Designing a minibinder against a Chryseobacterium nitroreductase

This site on a nitroreductase from Chryseobacterium poses a mixed chemical problem: a strand edge offers backbone hydrogen bonds, while hydrophobic side chains lie among charged and amide groups around it. A binder has to cover the greasy surface without leaving buried polar groups unpaired.

Target sequence: MELIKNLKWRYAVKKYSDEQVSEDKVDQIVEAINLTASSCGIQPYRMFVITNPEVRQRLGEGSFNAQIHASSHLLVFAGFNEITSDYISDYVLMMEQQRNLENGALNVLKDTLIDYFSPQTTEQNTIWSDKQAYIGLGTALIAAAELKVDATPMEGLIRNCLMKF

Starting 78-residue minibinder: SRFFSRPHRQTFRIDDNLENPDNREALIELAEAFADYYLDNIDDPEEKEAVIEIAEGLLEILDGSGGEALDWLRRRLQ

All structures and binding effects here, however plausible, are computed rather than measured. Each round applies substitutions to the parent sequence, meaning the best design so far.

Round 1. F12H, Y37Q and I61V vs. the parent sequence: predicted equivalent. On the binder strand, H12 keeps phenylalanine's packing against target R46 and F48 and its backbone hydrogen bonds with target M47 and V49. In the first helix, position 37 trades target R159 for I158, and in the second, V61 still meets target E54 and V55. The preserved strand pairing may explain why little changes. The parent stays.

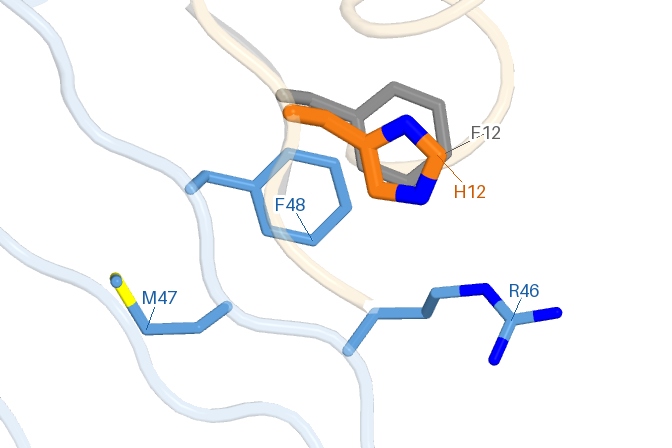
F12H beside target R46, M47 and F48, with the old side chain gray, the new one orange and target residues blue. In every panel, a dashed line is a polar contact in that particular model; the text follows the consensus of the predictions, so the two can differ.

Round 2. The model suggests that Q10L with A26E leaves affinity far lower than before. No reliable bound structure emerges. In the parent, loop residue Q10 pairs its backbone with target M47, and A26 in the first helix grazes target F48. A carboxylate beside that ring could be costly, but the two effects cannot be separated.

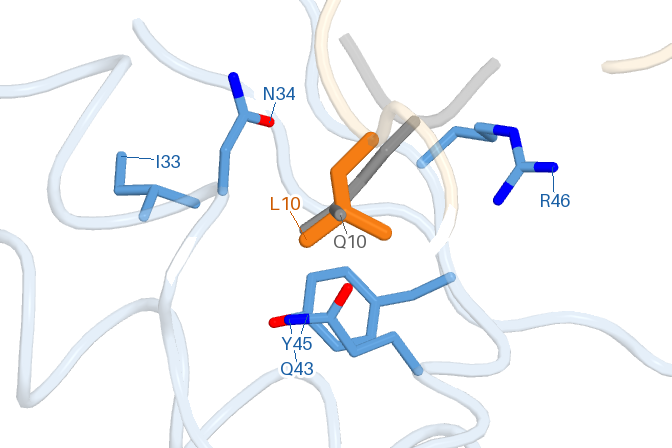
Q10L with target N34, Q43, Y45 and R46.

Round 3. The A26M, I61K variant looks, by prediction, like a far worse binder than the parent sequence. It cannot be placed on the target with confidence. Methionine may crowd target F48, or lysine may poorly replace the isoleucine lying against target E54 and V55, despite the nearby negative charge.

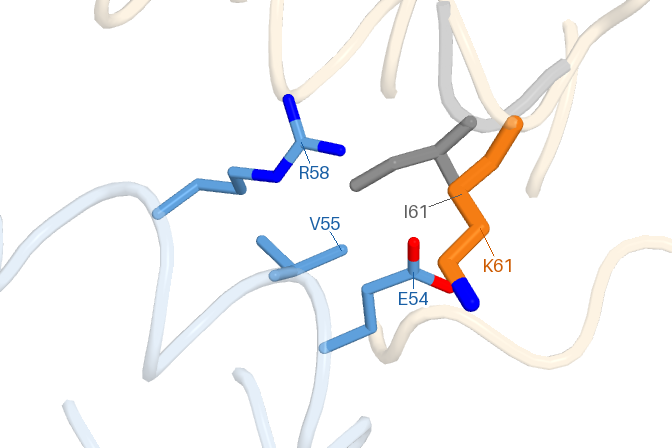
I61K laid onto the earlier design's pose, with target E54, V55 and R58.

Round 4. T11I and D40V on the binder: predicted binding up vs. the parent sequence. Strand residue 11 gives up a hydrogen bond to target N34 and now packs against it, alongside target V30 and M47. In the first helix, residue 40 likewise exchanges a hydrogen bond to target N81 for packing against N81 and T122. Binder D36 leaves target N81 for a salt bridge with target R46. Nonpolar contact plausibly pays better here than hydrogen bonds that compete with water. Both substitutions carry forward.

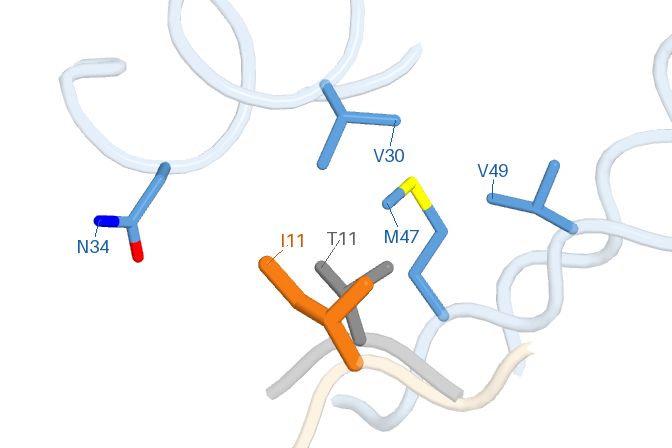
T11I among target V30, N34, M47 and V49.

Round 5. The R9H, Q10V, D16G variant is one to drop, predicted to bind worse. All three are loop positions. Binder R9 hydrogen-bonds to target N34 and Q43, whereas the shorter histidine finds no lasting partner. V10 retains the backbone pairing, and G16 remains marginal near target T51 and N52. The lost arginine contacts, along with a broken salt bridge from binder D36, may account for the decline.

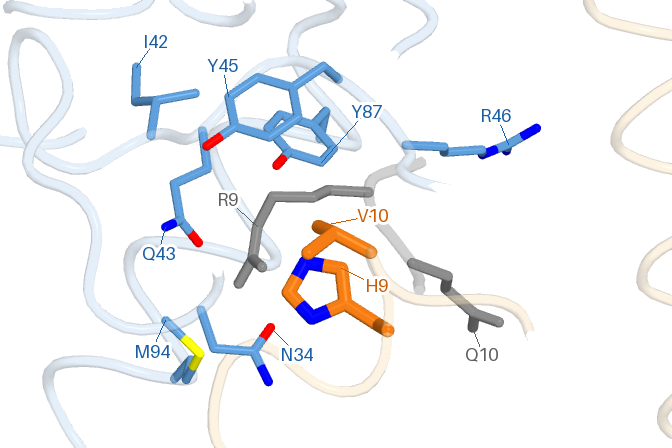
Q10V and R9H near target N34, Q43, Y45 and R46.

Round 6. D15G and Y38A vs. the parent sequence: stronger, as computed. Loop position 15 keeps its backbone hydrogen bond to target N52, and position 38 in the first helix has no persistent target contact in either form. The binder shifts, so that its D16 backbone bonds to target N52 and its N41 to target N81, while its D36 salt bridge disappears. The benefit may be indirect, with smaller side chains allowing a different seating. Both substitutions join the parent.

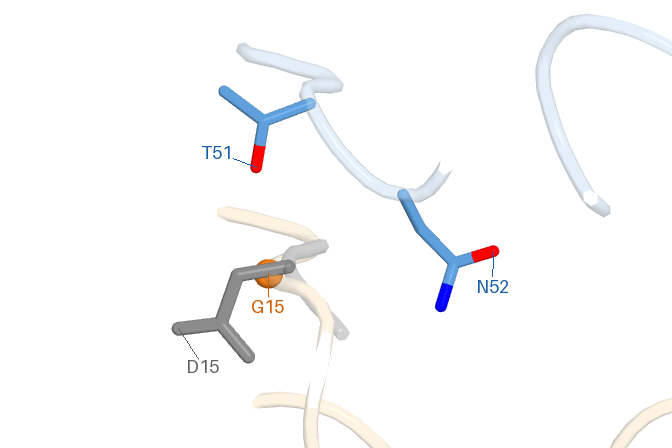
D15G beside target T51 and N52.

Round 7. The model suggests that L30F with N41H leaves affinity about where it was. In the first helix, F30 reaches beyond target F48 to I50, L59 and V76. Binder H41 keeps the bond to target N81 and adds others to E123, T126 and R159. These richer contacts do not explain the flat result, and the parent is retained.

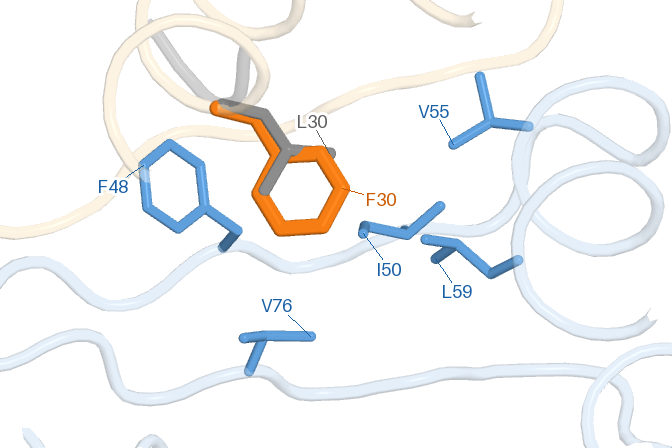
L30F among target F48, I50, L59 and V76.

Round 8. The A26I, L30W variant looks like a much worse binder than the parent sequence in the prediction. Its placement is unresolved. Both original side chains face target F48 from neighbouring helical turns, so enlarging them together may overfill the space.

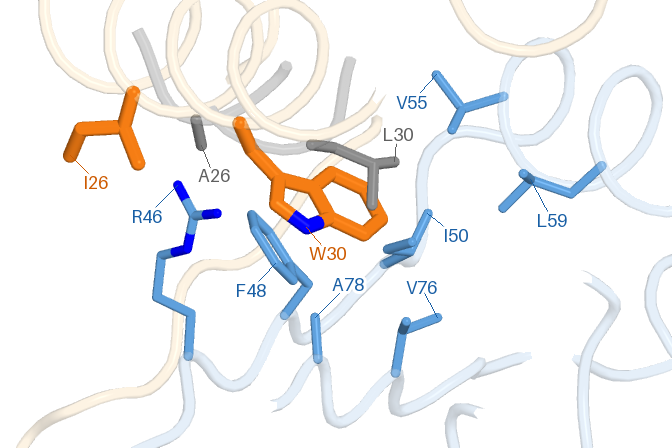
L30W and A26I laid onto the earlier design's pose, with target F48, I50, L59 and V76.

Round 9. F4P and I61L on the binder: modelled binding flat vs. the parent sequence. Loop position 4 has no regular target partner before or after. L61 keeps target E54 and V55 and adds R58, suggesting that this spot accepts various aliphatic shapes. Neither substitution is kept.

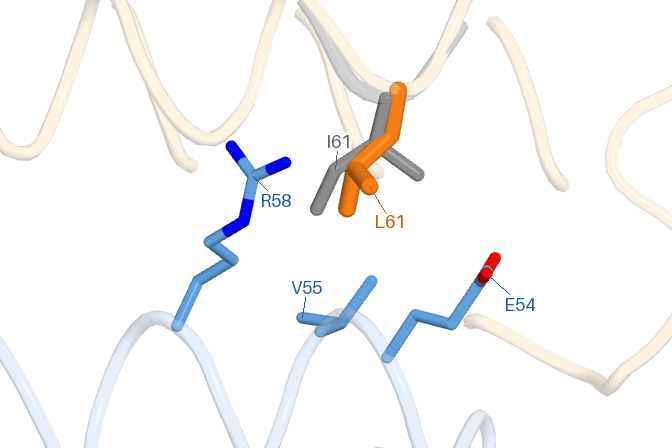
I61L against target E54, V55 and R58.

Round 10. The I14L, E29D, L30S variant is discarded, with far weaker predicted binding. No trustworthy complex is obtained. In the parent, strand residue I14 rests on target I50 and pairs its backbone with V49, T51 and N52. Binder E29 forms a salt bridge with target R46 and, with binder L30, covers target F48. Lost beta-branching, a shorter acid or a polar serine in a greasy patch could each contribute.

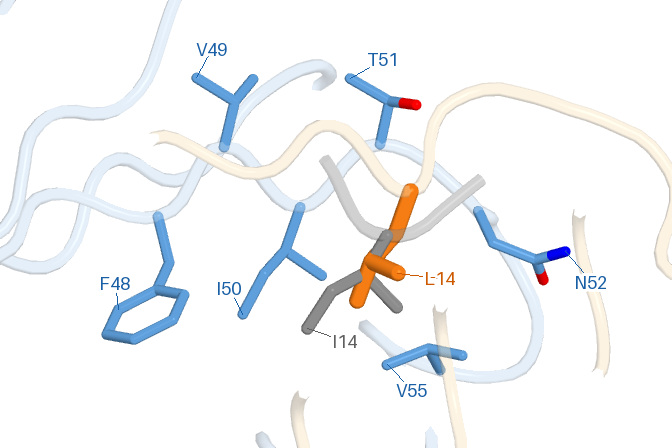
I14L with target V49, I50, T51 and N52.

Round 11. H8F, Q10R and G15D vs. the parent sequence: equivalent in predicted affinity. Unlike the histidine, F8 settles against target Y87, D90, Y91 and M94, and R10 adds a hydrogen bond to target Q43. D15 keeps its backbone bond to target N52, but binder D16 loses its own. Gains and losses in these loops may cancel, and the parent stands.

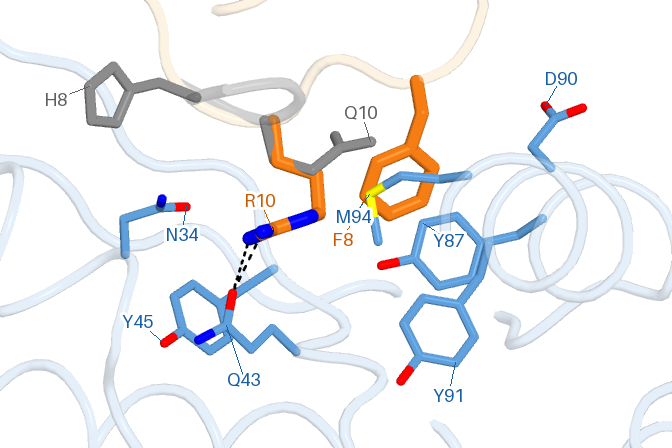
Q10R and H8F with target Q43, Y87, D90, Y91 and M94.

Round 12. The model suggests that E29K with L30V leaves affinity essentially unchanged. Both binder positions still touch target F48, but the salt bridge to target R46 becomes a close approach of like charges. New contacts from binder R6 to target N34 and G41 may compensate, or the bridge may be worth little. The variant is set aside.

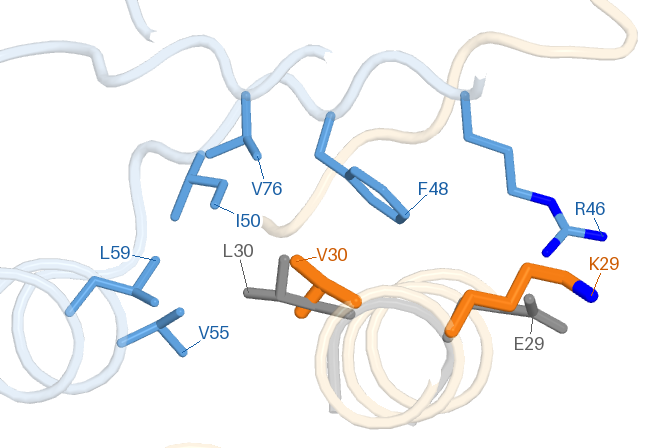
L30V and E29K near target R46 and F48.

Round 13. The Q10L, D16P, E32S variant looks like a better binder than the parent sequence, as modelled. L10 keeps the backbone pairing with target M47 and adds packing against N34, Y45 and R46. P16 preserves the backbone bond to target N52 and may stiffen its loop, while position 32 in the first helix stays unengaged. All three carry forward, with individual credit uncertain. Q10L also appears in round 2, which makes A26E the likelier liability there, although the parents differ.

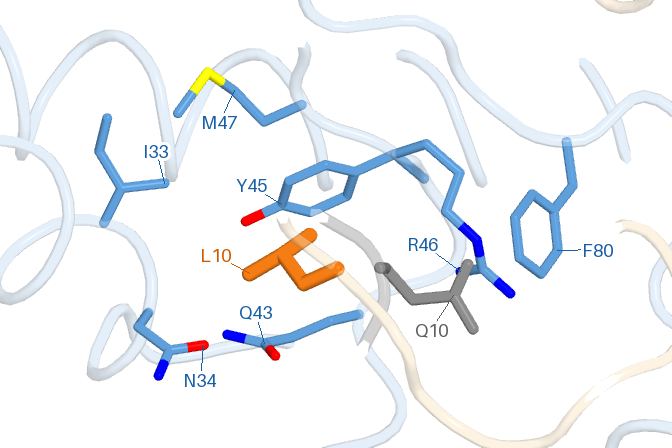
Q10L against target N34, Y45, R46 and M47.

Round 14. F12Y, F34V and V51I on the binder: predicted binding down vs. the parent sequence. Y12 reproduces the strand contacts. In the first helix, V34 retains target I158 but no longer reaches L59, and in the second, position 51 goes from grazing target I158 to packing against L157. Losing the ring at 34 is a plausible cause, though it is not tested alone.

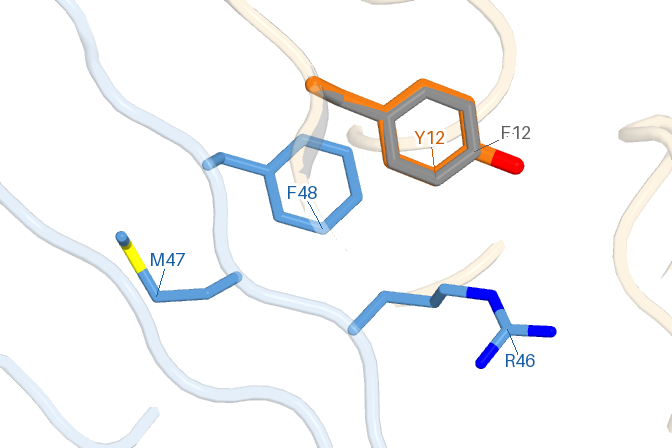
F12Y beside target R46, M47 and F48.

Round 15. The G57P, E60K variant is dropped, as it is expected to bind far worse. In the second helix, the backbone hydrogen bond from G57 to target R58 gives way to a glancing contact, and position 60 loses its faint contact with that arginine. Proline probably distorts the helix, and lysine may add charge repulsion.

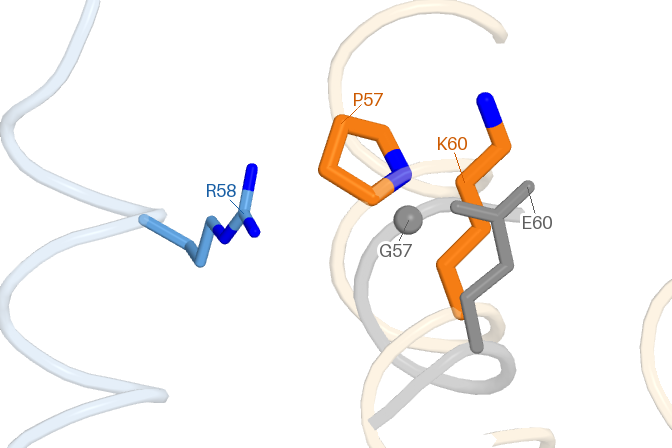
G57P and E60K near target R58.

Round 16. F12M and V40L vs. the parent sequence: computed to be equivalent. M12 maintains the strand pairing and the packing against target R46 and F48, and L40 still meets target N81 and T122. A backbone bond from binder D36 to target N81, present again in this parent, is lost. Both positions seem to tolerate another hydrophobic shape, and the parent stays.

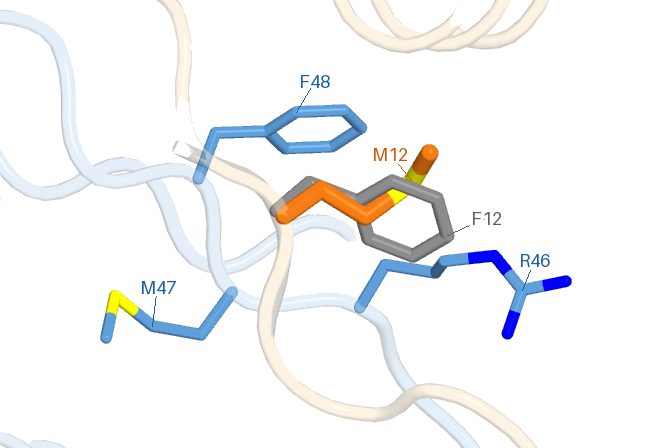
F12M beside target R46, M47 and F48.

The best design is that of round 13, carrying Q10L, T11I, D15G, D16P, E32S, Y38A and D40V. It has a confidently modelled interface and is predicted to bind far better than the start.

Final sequence: SRFFSRPHRLIFRIGPNLENPDNREALIELASAFADYALVNIDDPEEKEAVIEIAEGLLEILDGSGGEALDWLRRRLQ

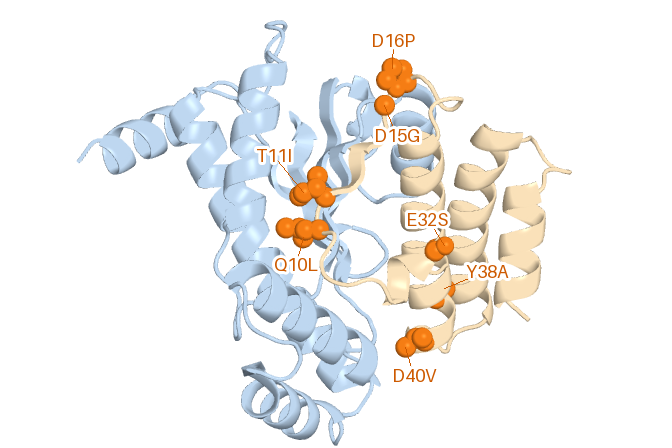
The whole final complex, with the target pale blue, the binder pale orange and side chains that differ from the start as orange spheres.

The predictions favor a binder whose residues 10 to 16 run along target M47 to N52, held by backbone hydrogen bonds. The favored side chains there are leucine at 10, isoleucine at 11 and 14, and a ring or methionine at 12, with binder R13 opposite target D27 and glycine and proline in the following loop. From the helices, they favor hydrophobic cover: valine, leucine or phenylalanine at 30 over target F48, phenylalanine at 34 spanning target L59 and I158, and aliphatic residues at 40 and 61 against target N81 and V55 respectively.

The predictions argue against enlarging binder A26, putting tryptophan or serine at 30, lysine at 61 or proline at 57, and giving up R9, though each warning comes from combined substitutions. Extra contacts alone do not reliably raise predicted affinity.